# Substitutions in a helical minibinder against a bacterial DUF3850 domain-containing protein

Target sequence: MGKIRELAEKVGKWLDSWLFFGIAEEEDAKTHYIKCEKEFYQDVEEGYKPFEVRKNDRDYRAGDDIVLREYDKDLGVLTGREQRVNIIYFLDKYPGIEPGYCILGIEPY

Starting binder sequence: SNLSLDEKVEIFLNQIEYVKAVLRRWEKKVRENFYDPKLISEYKKLKEKKKIELREDIAYLVELEDQ

In silico complex, binder last:
Amino acid sequence: MGKIRELAEKVGKWLDSWLFFGIAEEEDAKTHYIKCEKEFYQDVEEGYKPFEVRKNDRDYRAGDDIVLREYDKDLGVLTGREQRVNIIYFLDKYPGIEPGYCILGIEPY
Amino acid sequence: SNLSLDEKVEIFLNQIEYVKAVLRRWEKKVRENFYDPKLISEYKKLKEKKKIELREDIAYLVELEDQ
Repeated sequence: MGKIRELAEKVGKWLDSWLFFGIAEEEDAKTHYIKCEKEFYQDVEEGYKPFEVRKNDRDYRAGDDIVLREYDKDLGVLTGREQRVNIIYFLDKYPGIEPGYCILGIEPY
Repeated sequence: SNLSLDEKVEIFLNQIEYVKAVLRRWEKKVRENFYDPKLISEYKKLKEKKKIELREDIAYLVELEDQ
């Protein structure tokens, strides 16, 4: 059975359908608000940590935004600082990733 | 170390979702800055590049299936 060949036909039709605007039916991107411990928050802000490892409990997709809310774990409070990043890569089905977790490649908004 | 064909297909499907997301974000940027012809040109180049890459990737997977 040519399941990959059938996929190739579907992909080819989709690629041929690209217009100047609107590459597919419009899908709304989400914004996810999540806590980020102070240490990691600063590393993301400074560009040293261009990824997040999270339980996939939010239906994350590439193209979604994340608002990281800085959280002081020792004081148990949100500090009031926030930063917005874009998810540019999503991966959850790959050897070595714990089931139920995902890796989010992120970049500054 | 070597991925199965099924795993390669899953990676390809994830790449499709990634490409959709990237182009959707670029399209929003272009729509918000429609007066910037450099931005439009970059978007067109990106779309063509991604289209070519996806065609090549799926063709390779078909070739592997045929083996």

The starting minibinder laid two helices against the DUF3850 domain-containing protein. The site comprised the target's N-terminal helical region (Lys3 to Asp16), the following loop (Trp18 to Ile23), and the strand and loop from Ile88 to Tyr94, together with target Ala62 and Tyr109. Binder helix 1 reached all these regions, while helix 2 ran along the first two.

All structures and outcomes described here were computed, and none was measured. Residues belong to the binder unless assigned to the target.

## Helix 1 and the target's strand and adjoining loop

After Glu7→Asp/Val9→Thr, the binder was predicted to bind about as before. Thr9 kept the contact that the similarly shaped valine had made with target Ile4, and the shorter Asp7 gave up only a marginal contact with target Pro95. The starting design remained the current lead.

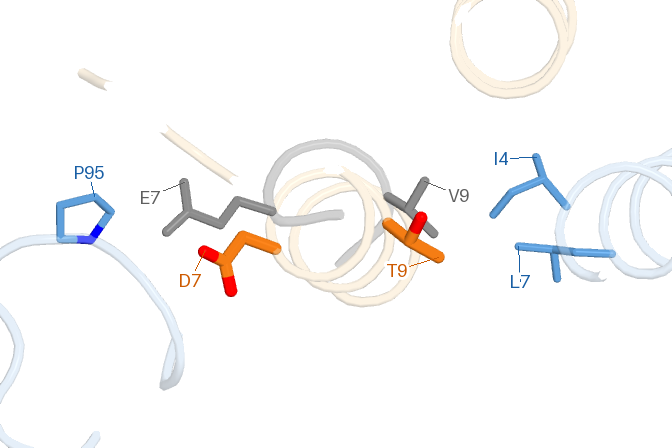
Val9→Thr and Glu7→Asp near target Ile4, Leu7 and Pro95, with old side chains in gray, new ones in orange and target residues in blue. These views use one predicted model apiece and draw its polar contacts as dashes; the text goes by what most predictions agree on, which may be fewer bonds.

Model output for Leu5→Ala/Lys20→Arg/Ala21→Val/Val62→Thr indicated essentially unaltered binding. Ala5 and Thr62 lost contact with target Ile4, Arg20 stayed against target Trp14, and Val21 reached target Ile88 as well as Ala62. Gains and losses may have cancelled, and the substitutions were not kept.

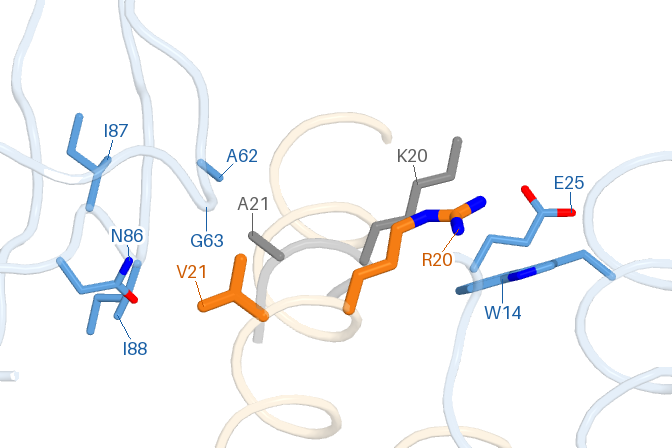
Ala21→Val and Lys20→Arg, with target Trp14, Ala62 and Ile88.

The complex with the binder bearing Glu10→His/Ile11→Leu was predicted to be far tighter than with the current lead. Glu10 had only grazed target Lys93, whereas His10 lay against it and hydrogen-bonded to target Asp92. Leu11 preserved the contact with target Tyr94. Replacing a carboxylate near an acidic target residue with a hydrogen-bond donor plausibly helped, although the two substitutions were not separated. This variant became the current lead.

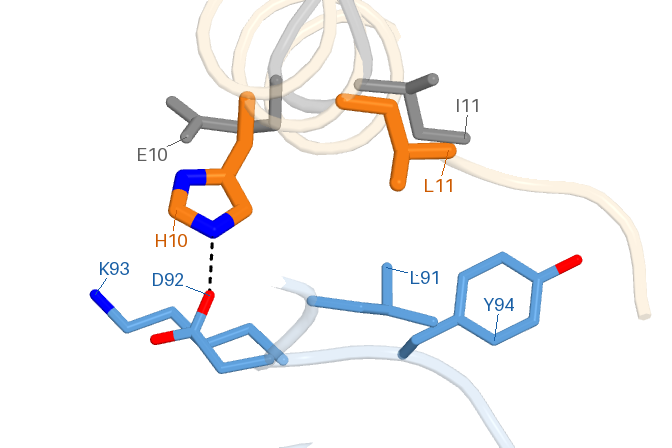
Glu10→His and Ile11→Leu beside target Leu91, Asp92, Lys93 and Tyr94.

Prediction placed Glu7→Gln/Asn14→Ala/Lys28→Arg/Val30→Ile above the current lead. Three positions that had lacked a consistent partner gained one: Gln7 met target Pro95, Ile30 met target Phe21, and Arg28, whose guanidinium can donate in several directions, hydrogen-bonded to target Asn86 and Tyr109. Ala14 exchanged a hydrogen bond to the target Phe90 backbone for contact with target Tyr89. No single substitution could be credited, and all four were carried forward in the new lead.

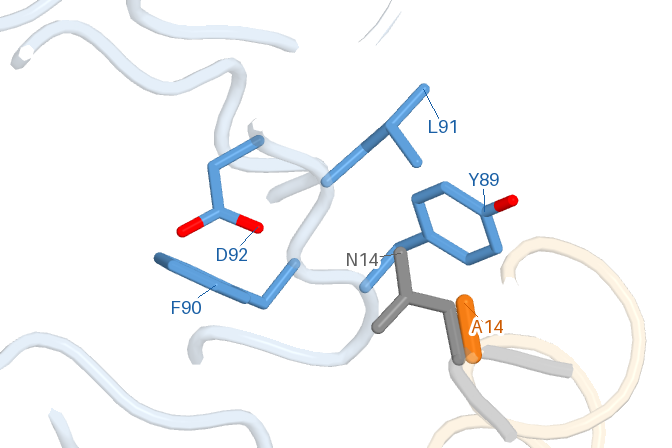
Asn14→Ala beside target Tyr89, Phe90, Leu91 and Asp92.

## The target's aromatic loop and the flanking contacts

Arg28→Lys/Lys44→Phe was evaluated and was predicted to bind more weakly than the current lead. Lys28 retained the positive charge but lost the hydrogen bonds to target Asn86 and Tyr109, while Phe44 lay against target Phe20 as lysine had. The pattern suggested that charge alone could not replace the guanidinium, though Phe44 may also have contributed.

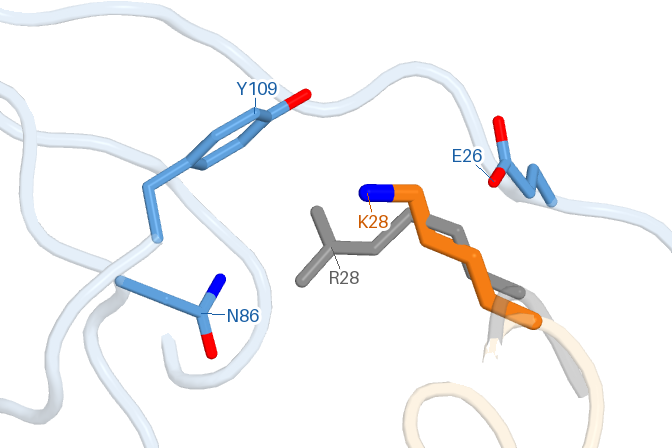
Arg28→Lys with target Glu26, Asn86 and Tyr109.

After Lys44→Ile/Lys47→Leu, the binder was predicted to bind more loosely. Leu47 still contacted target Trp18 but had no amine to hydrogen-bond to the backbone of target Leu19 and Phe20, and Ile44 scarcely reached target Phe20. Despite its hydrophobic side chains, this loop appeared to favor a long partner with a polar tip.

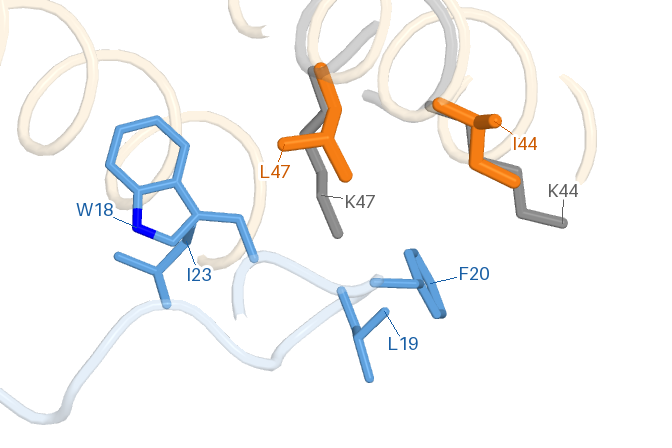
Lys47→Leu and Lys44→Ile with target Trp18, Leu19, Phe20 and Ile23.

Model output for Val19→Ile/Glu27→Asp/Lys51→Arg/Arg55→Phe indicated severely impaired binding. Asp27, one methylene shorter, lost the contact with target Phe21 and the hydrogen bond to the target Gly22 backbone. Phe55 forfeited the salt bridge to target Asp16 and most of the contact with target Leu15. Arg51 formed its own bridge to target Asp16 but left target Trp18 and lost its bond to the target Leu15 backbone. Ile19 remained on target Trp18, so the other positions offered the likelier explanation.

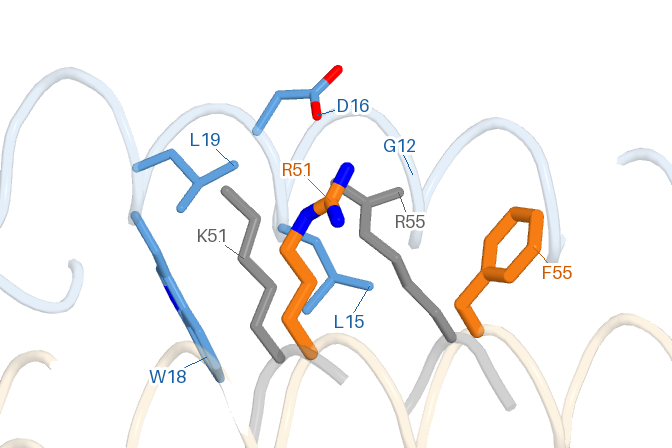
Lys51→Arg and Arg55→Phe with target Leu15, Asp16, Trp18 and Leu19.

## The target's N-terminal helical region and accompanying sites

The complex bearing Leu5→Asp/Val9→Ala/Leu23→Thr/Leu54→Gly was predicted to be far looser than that of the current lead. The binder could not be placed reliably, so its new contacts were unknown. In the lead, Leu5 and Val9 covered target Ile4, Leu23 met target Trp18 and Ile23, and Leu54 met target Trp14 and Leu15. Removing so much nonpolar surface probably undermined the interface, and glycine may also have destabilized helix 2.

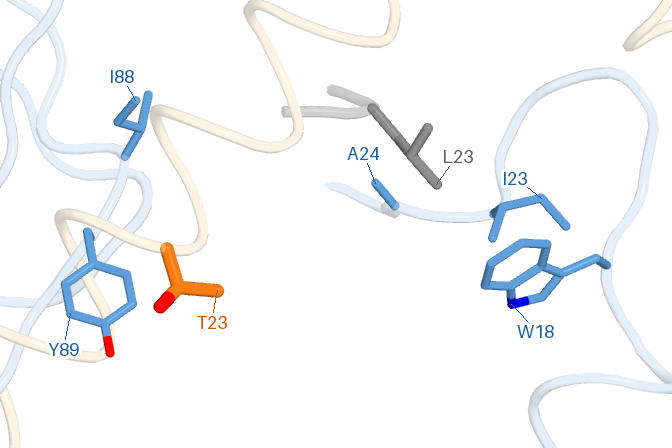
Leu23→Thr, with the variant laid onto the earlier design's pose, near target Trp18, Ile23, Ile88 and Tyr89.

Prediction placed Leu5→Ala/Leu13→Val/Arg28→Met/Glu65→His far below the current lead. Glu65 had hydrogen-bonded to the backbone of target Lys3, Ile4 and Arg5, as a carboxylate can when capping the exposed amides at the start of a helix. His65 touched target Met1 and Ile4 without making those bonds. Met28 lost target Asn86 and Tyr109, Ala5 lost target Ile4, and Val13 only brushed target Leu7, so several losses could have contributed.

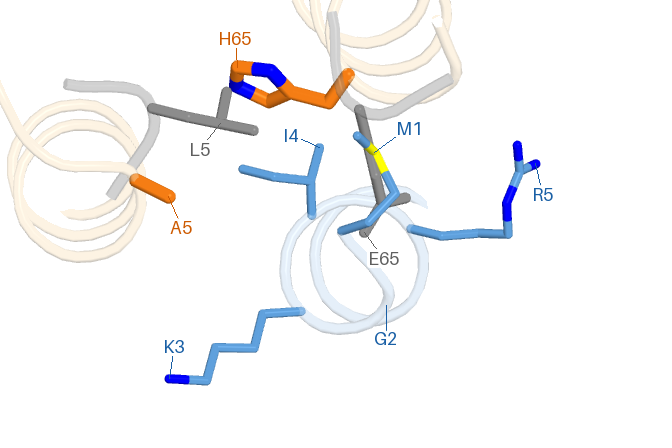
Glu65→His and Leu5→Ala beside target Met1 to Arg5.

Glu17→Asp/Ile30→Arg/Tyr43→Phe/Glu65→Met was evaluated and was expected to bind much more weakly than the current lead. Met65 rested against the target's N-terminus but could not replace the capping hydrogen bonds. Positions 30 and 43 both lost contact with target Phe21, while position 17 stayed at the margin near target Ala62. Anchorage thus appeared to suffer at both ends of the interface.

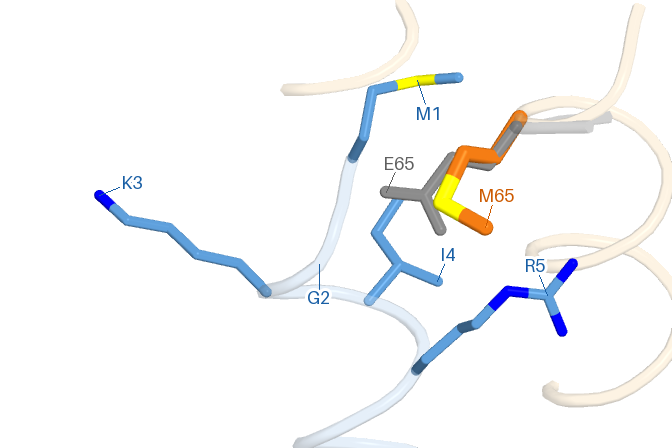
Glu65→Met beside target Met1 to Arg5.

After Leu11→Pro/Lys20→Arg/Arg28→Tyr/Lys47→Gln, the binder was predicted to bind far more loosely. No dependable arrangement of the complex emerged. Proline may have distorted helix 1 where Leu11 had met target Leu91 and Tyr94, and the hydrogen-bonding side chains of Arg28 and Lys47 were also replaced. Arg20 was a less likely cause, having appeared earlier in a variant with little predicted effect.

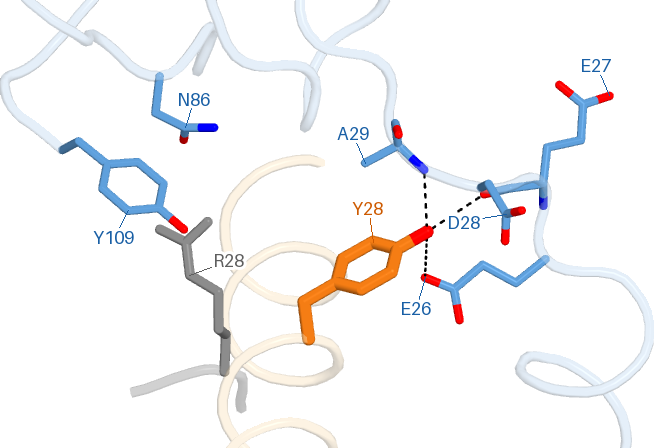
Arg28→Tyr with target Glu26 to Ala29, Asn86 and Tyr109.

Model output for Gln7→Val/Ile16→Arg indicated impaired binding. Val7 contacted target Tyr94 instead of Pro95, and Arg16 stayed against target Trp14. Hydrogen bonds from Arg28 to target Asn86 and from Lys51 to the target Leu15 backbone disappeared. A charge beside the nonpolar face of the target helix may have been costly, but the local contacts did not clearly explain the result.

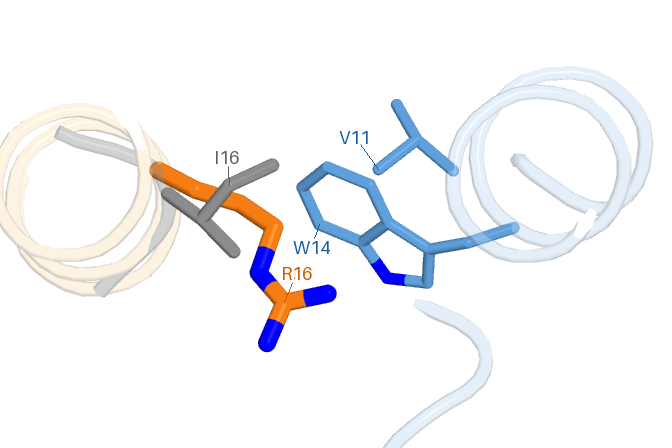
Ile16→Arg with target Val11 and Trp14.

The complex bearing Glu17→Arg/Leu54→Gln was computed to be much looser than that of the current lead. Position 17 again only skimmed target Ala62. Gln54 retained target Leu15 but lost target Trp14, suggesting that a polar amide fitted this hydrophobic patch poorly. An effect of the charge reversal at position 17 could not be excluded.

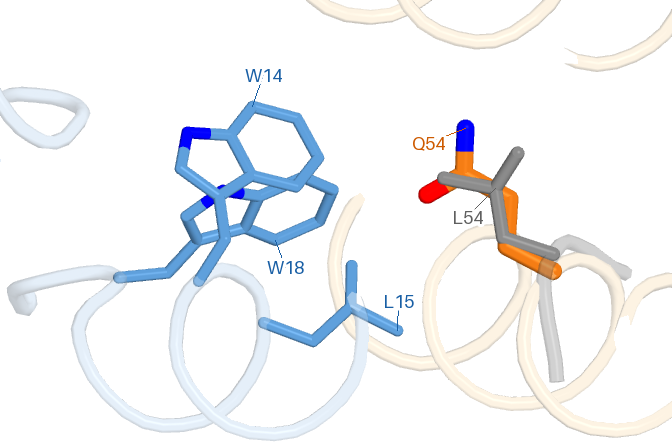
Leu54→Gln with target Trp14, Leu15 and Trp18.

Prediction ranked Leu13→Glu/Lys20→Val/Lys44→Glu/Glu65→Lys far below the current lead. The binder shifted on the target, Val20 lost target Trp14, and Glu44 lost target Phe20. Glu13 remained against target Leu7, and Lys65 touched target Ile4 without the backbone hydrogen bonds. An amine cannot accept those bonds and would be expected to suit the positive end of a helix dipole poorly, although its share of the loss was not isolated.

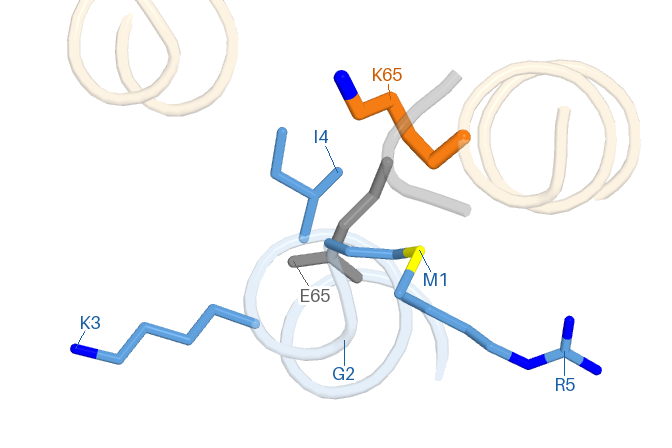
Glu65→Lys beside target Met1 to Arg5.

Leu13→Glu/Leu61→Ile was evaluated and was predicted to bind more weakly than the current lead. Glu13 still met target Leu7, and Ile61 made fuller contact with target Ile4 than leucine had. However, Phe12, Ile16 and Val19 lost target Val11, Trp14 and Trp18, respectively. The same losses occurred in the preceding Glu13 variant, suggesting that a carboxylate here disturbed the hydrophobic face of helix 1.

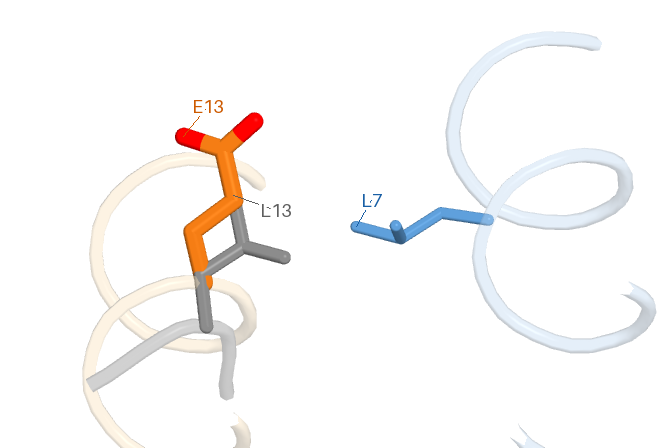
Leu13→Glu beside target Leu7.

After Phe12→Tyr/Leu13→Pro, the binder was expected to bind much more loosely. Its position on the target was too uncertain to assign contacts. Phe12 had covered target Leu7 and Val11, and Leu13 had also met target Leu7. Proline probably disrupted the helix, and the tyrosine hydroxyl may have been difficult to bury.

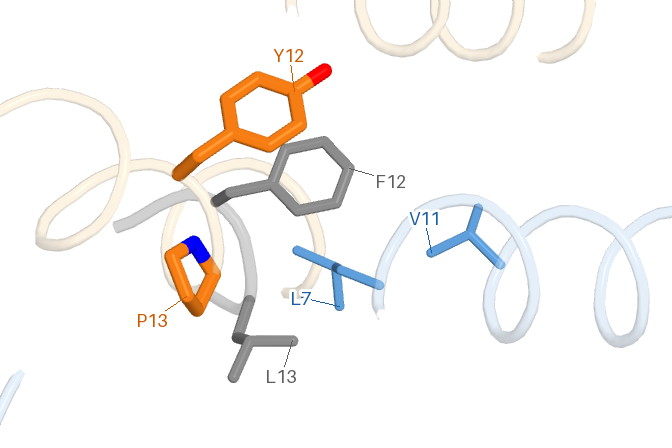
Phe12→Tyr and Leu13→Pro with target Leu7 and Val11.

## The target's Asp92 loop and C-terminus

Model output for His10→Glu/Leu11→Ile/Arg25→Lys/Ile30→Val indicated strongly impaired binding. Glu10 exchanged the hydrogen bond to the target Asp92 backbone for a salt bridge to target Lys93. Lys25 similarly traded bonds to target Asn86 and the target Pro108 backbone for a bridge to target Glu107. Ile11 lost target Leu91, while Val30 contacted target Phe20 and Phe21. The new ion pairs apparently did not offset the losses.

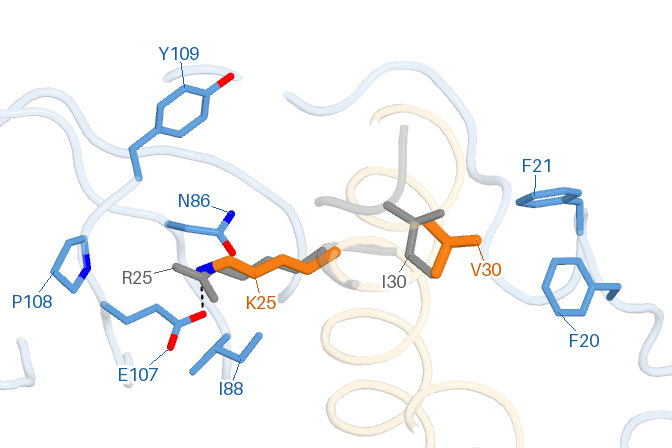
Arg25→Lys and Ile30→Val with target Phe20, Phe21, Asn86, Glu107 and Pro108.

The complex bearing His10→Glu/Ala14→Asn was predicted to be far looser than that of the current lead. Glu10 lost the backbone hydrogen bond and, while touching target Lys93, brought its negative charge close to target Asp92. Asn14 contacted target Leu91 instead of Tyr89. Because an earlier lead had accommodated Asn14 alongside His10, glutamate was the more probable main cause.

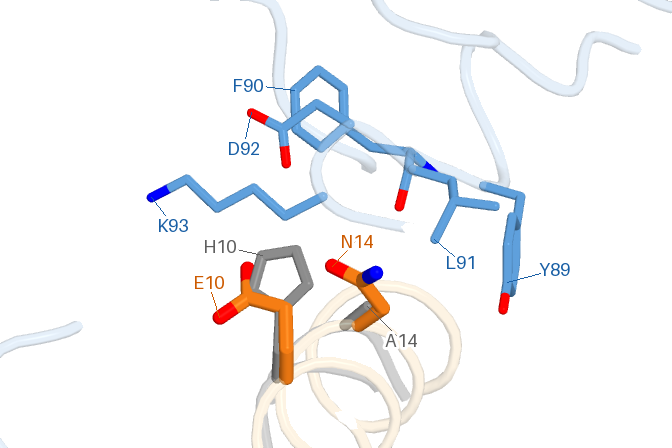
His10→Glu and Ala14→Asn beside target Tyr89 to Lys93.

## The whole interface

The best design carried Glu7→Gln/Glu10→His/Ile11→Leu/Asn14→Ala/Lys28→Arg/Val30→Ile. It was predicted to bind far better than the starting design, and its interface was modelled with confidence.

Final binder sequence: SNLSLDQKVHLFLAQIEYVKAVLRRWERKIRENFYDPKLISEYKKLKEKKKIELREDIAYLVELEDQ

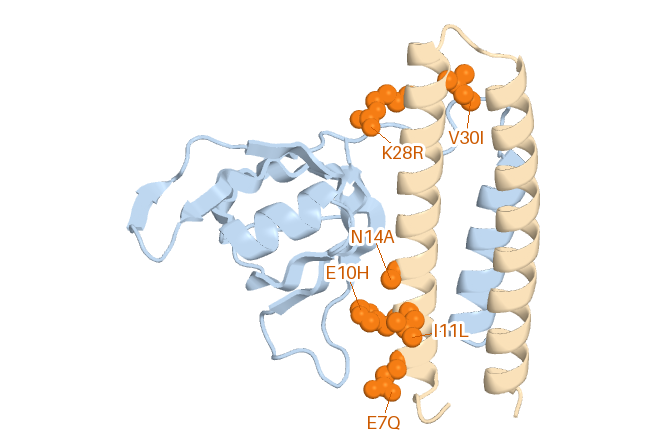
The final complex, with the target in pale blue, the binder in pale orange and side chains that differ from the start as orange spheres.

The predictions favored a continuous hydrophobic surface, formed by Phe12, Leu13, Ile16, Val19, Leu23 and Leu54, against target Leu7, Val11, Trp14, Leu15 and Trp18. Leu11 extended the nonpolar contact to target Leu91 and Tyr94, and Ile30 to target Phe21. Around this core, they favored polar side chains that reached the target backbone: His10 at target Asp92, Glu27 at target Gly22, Lys47 at target Leu19 and Phe20, and Glu65 at the start of the target helix. Arginine appeared suitable at positions 25 and 28, facing target Asn86 and the target's C-terminus, and at position 55, facing target Asp16.

The predictions disfavored variants with charged or polar residues at positions 13, 16 or 54, glutamate at position 10, loss of the Glu65 carboxylate, shorter side chains at positions 27 or 47, or proline or glycine within the helices. Modest changes at positions 5, 7, 9, 20, 21 and 62 appeared tolerable. Because every variant combined substitutions, these preferences for individual positions remained inferences.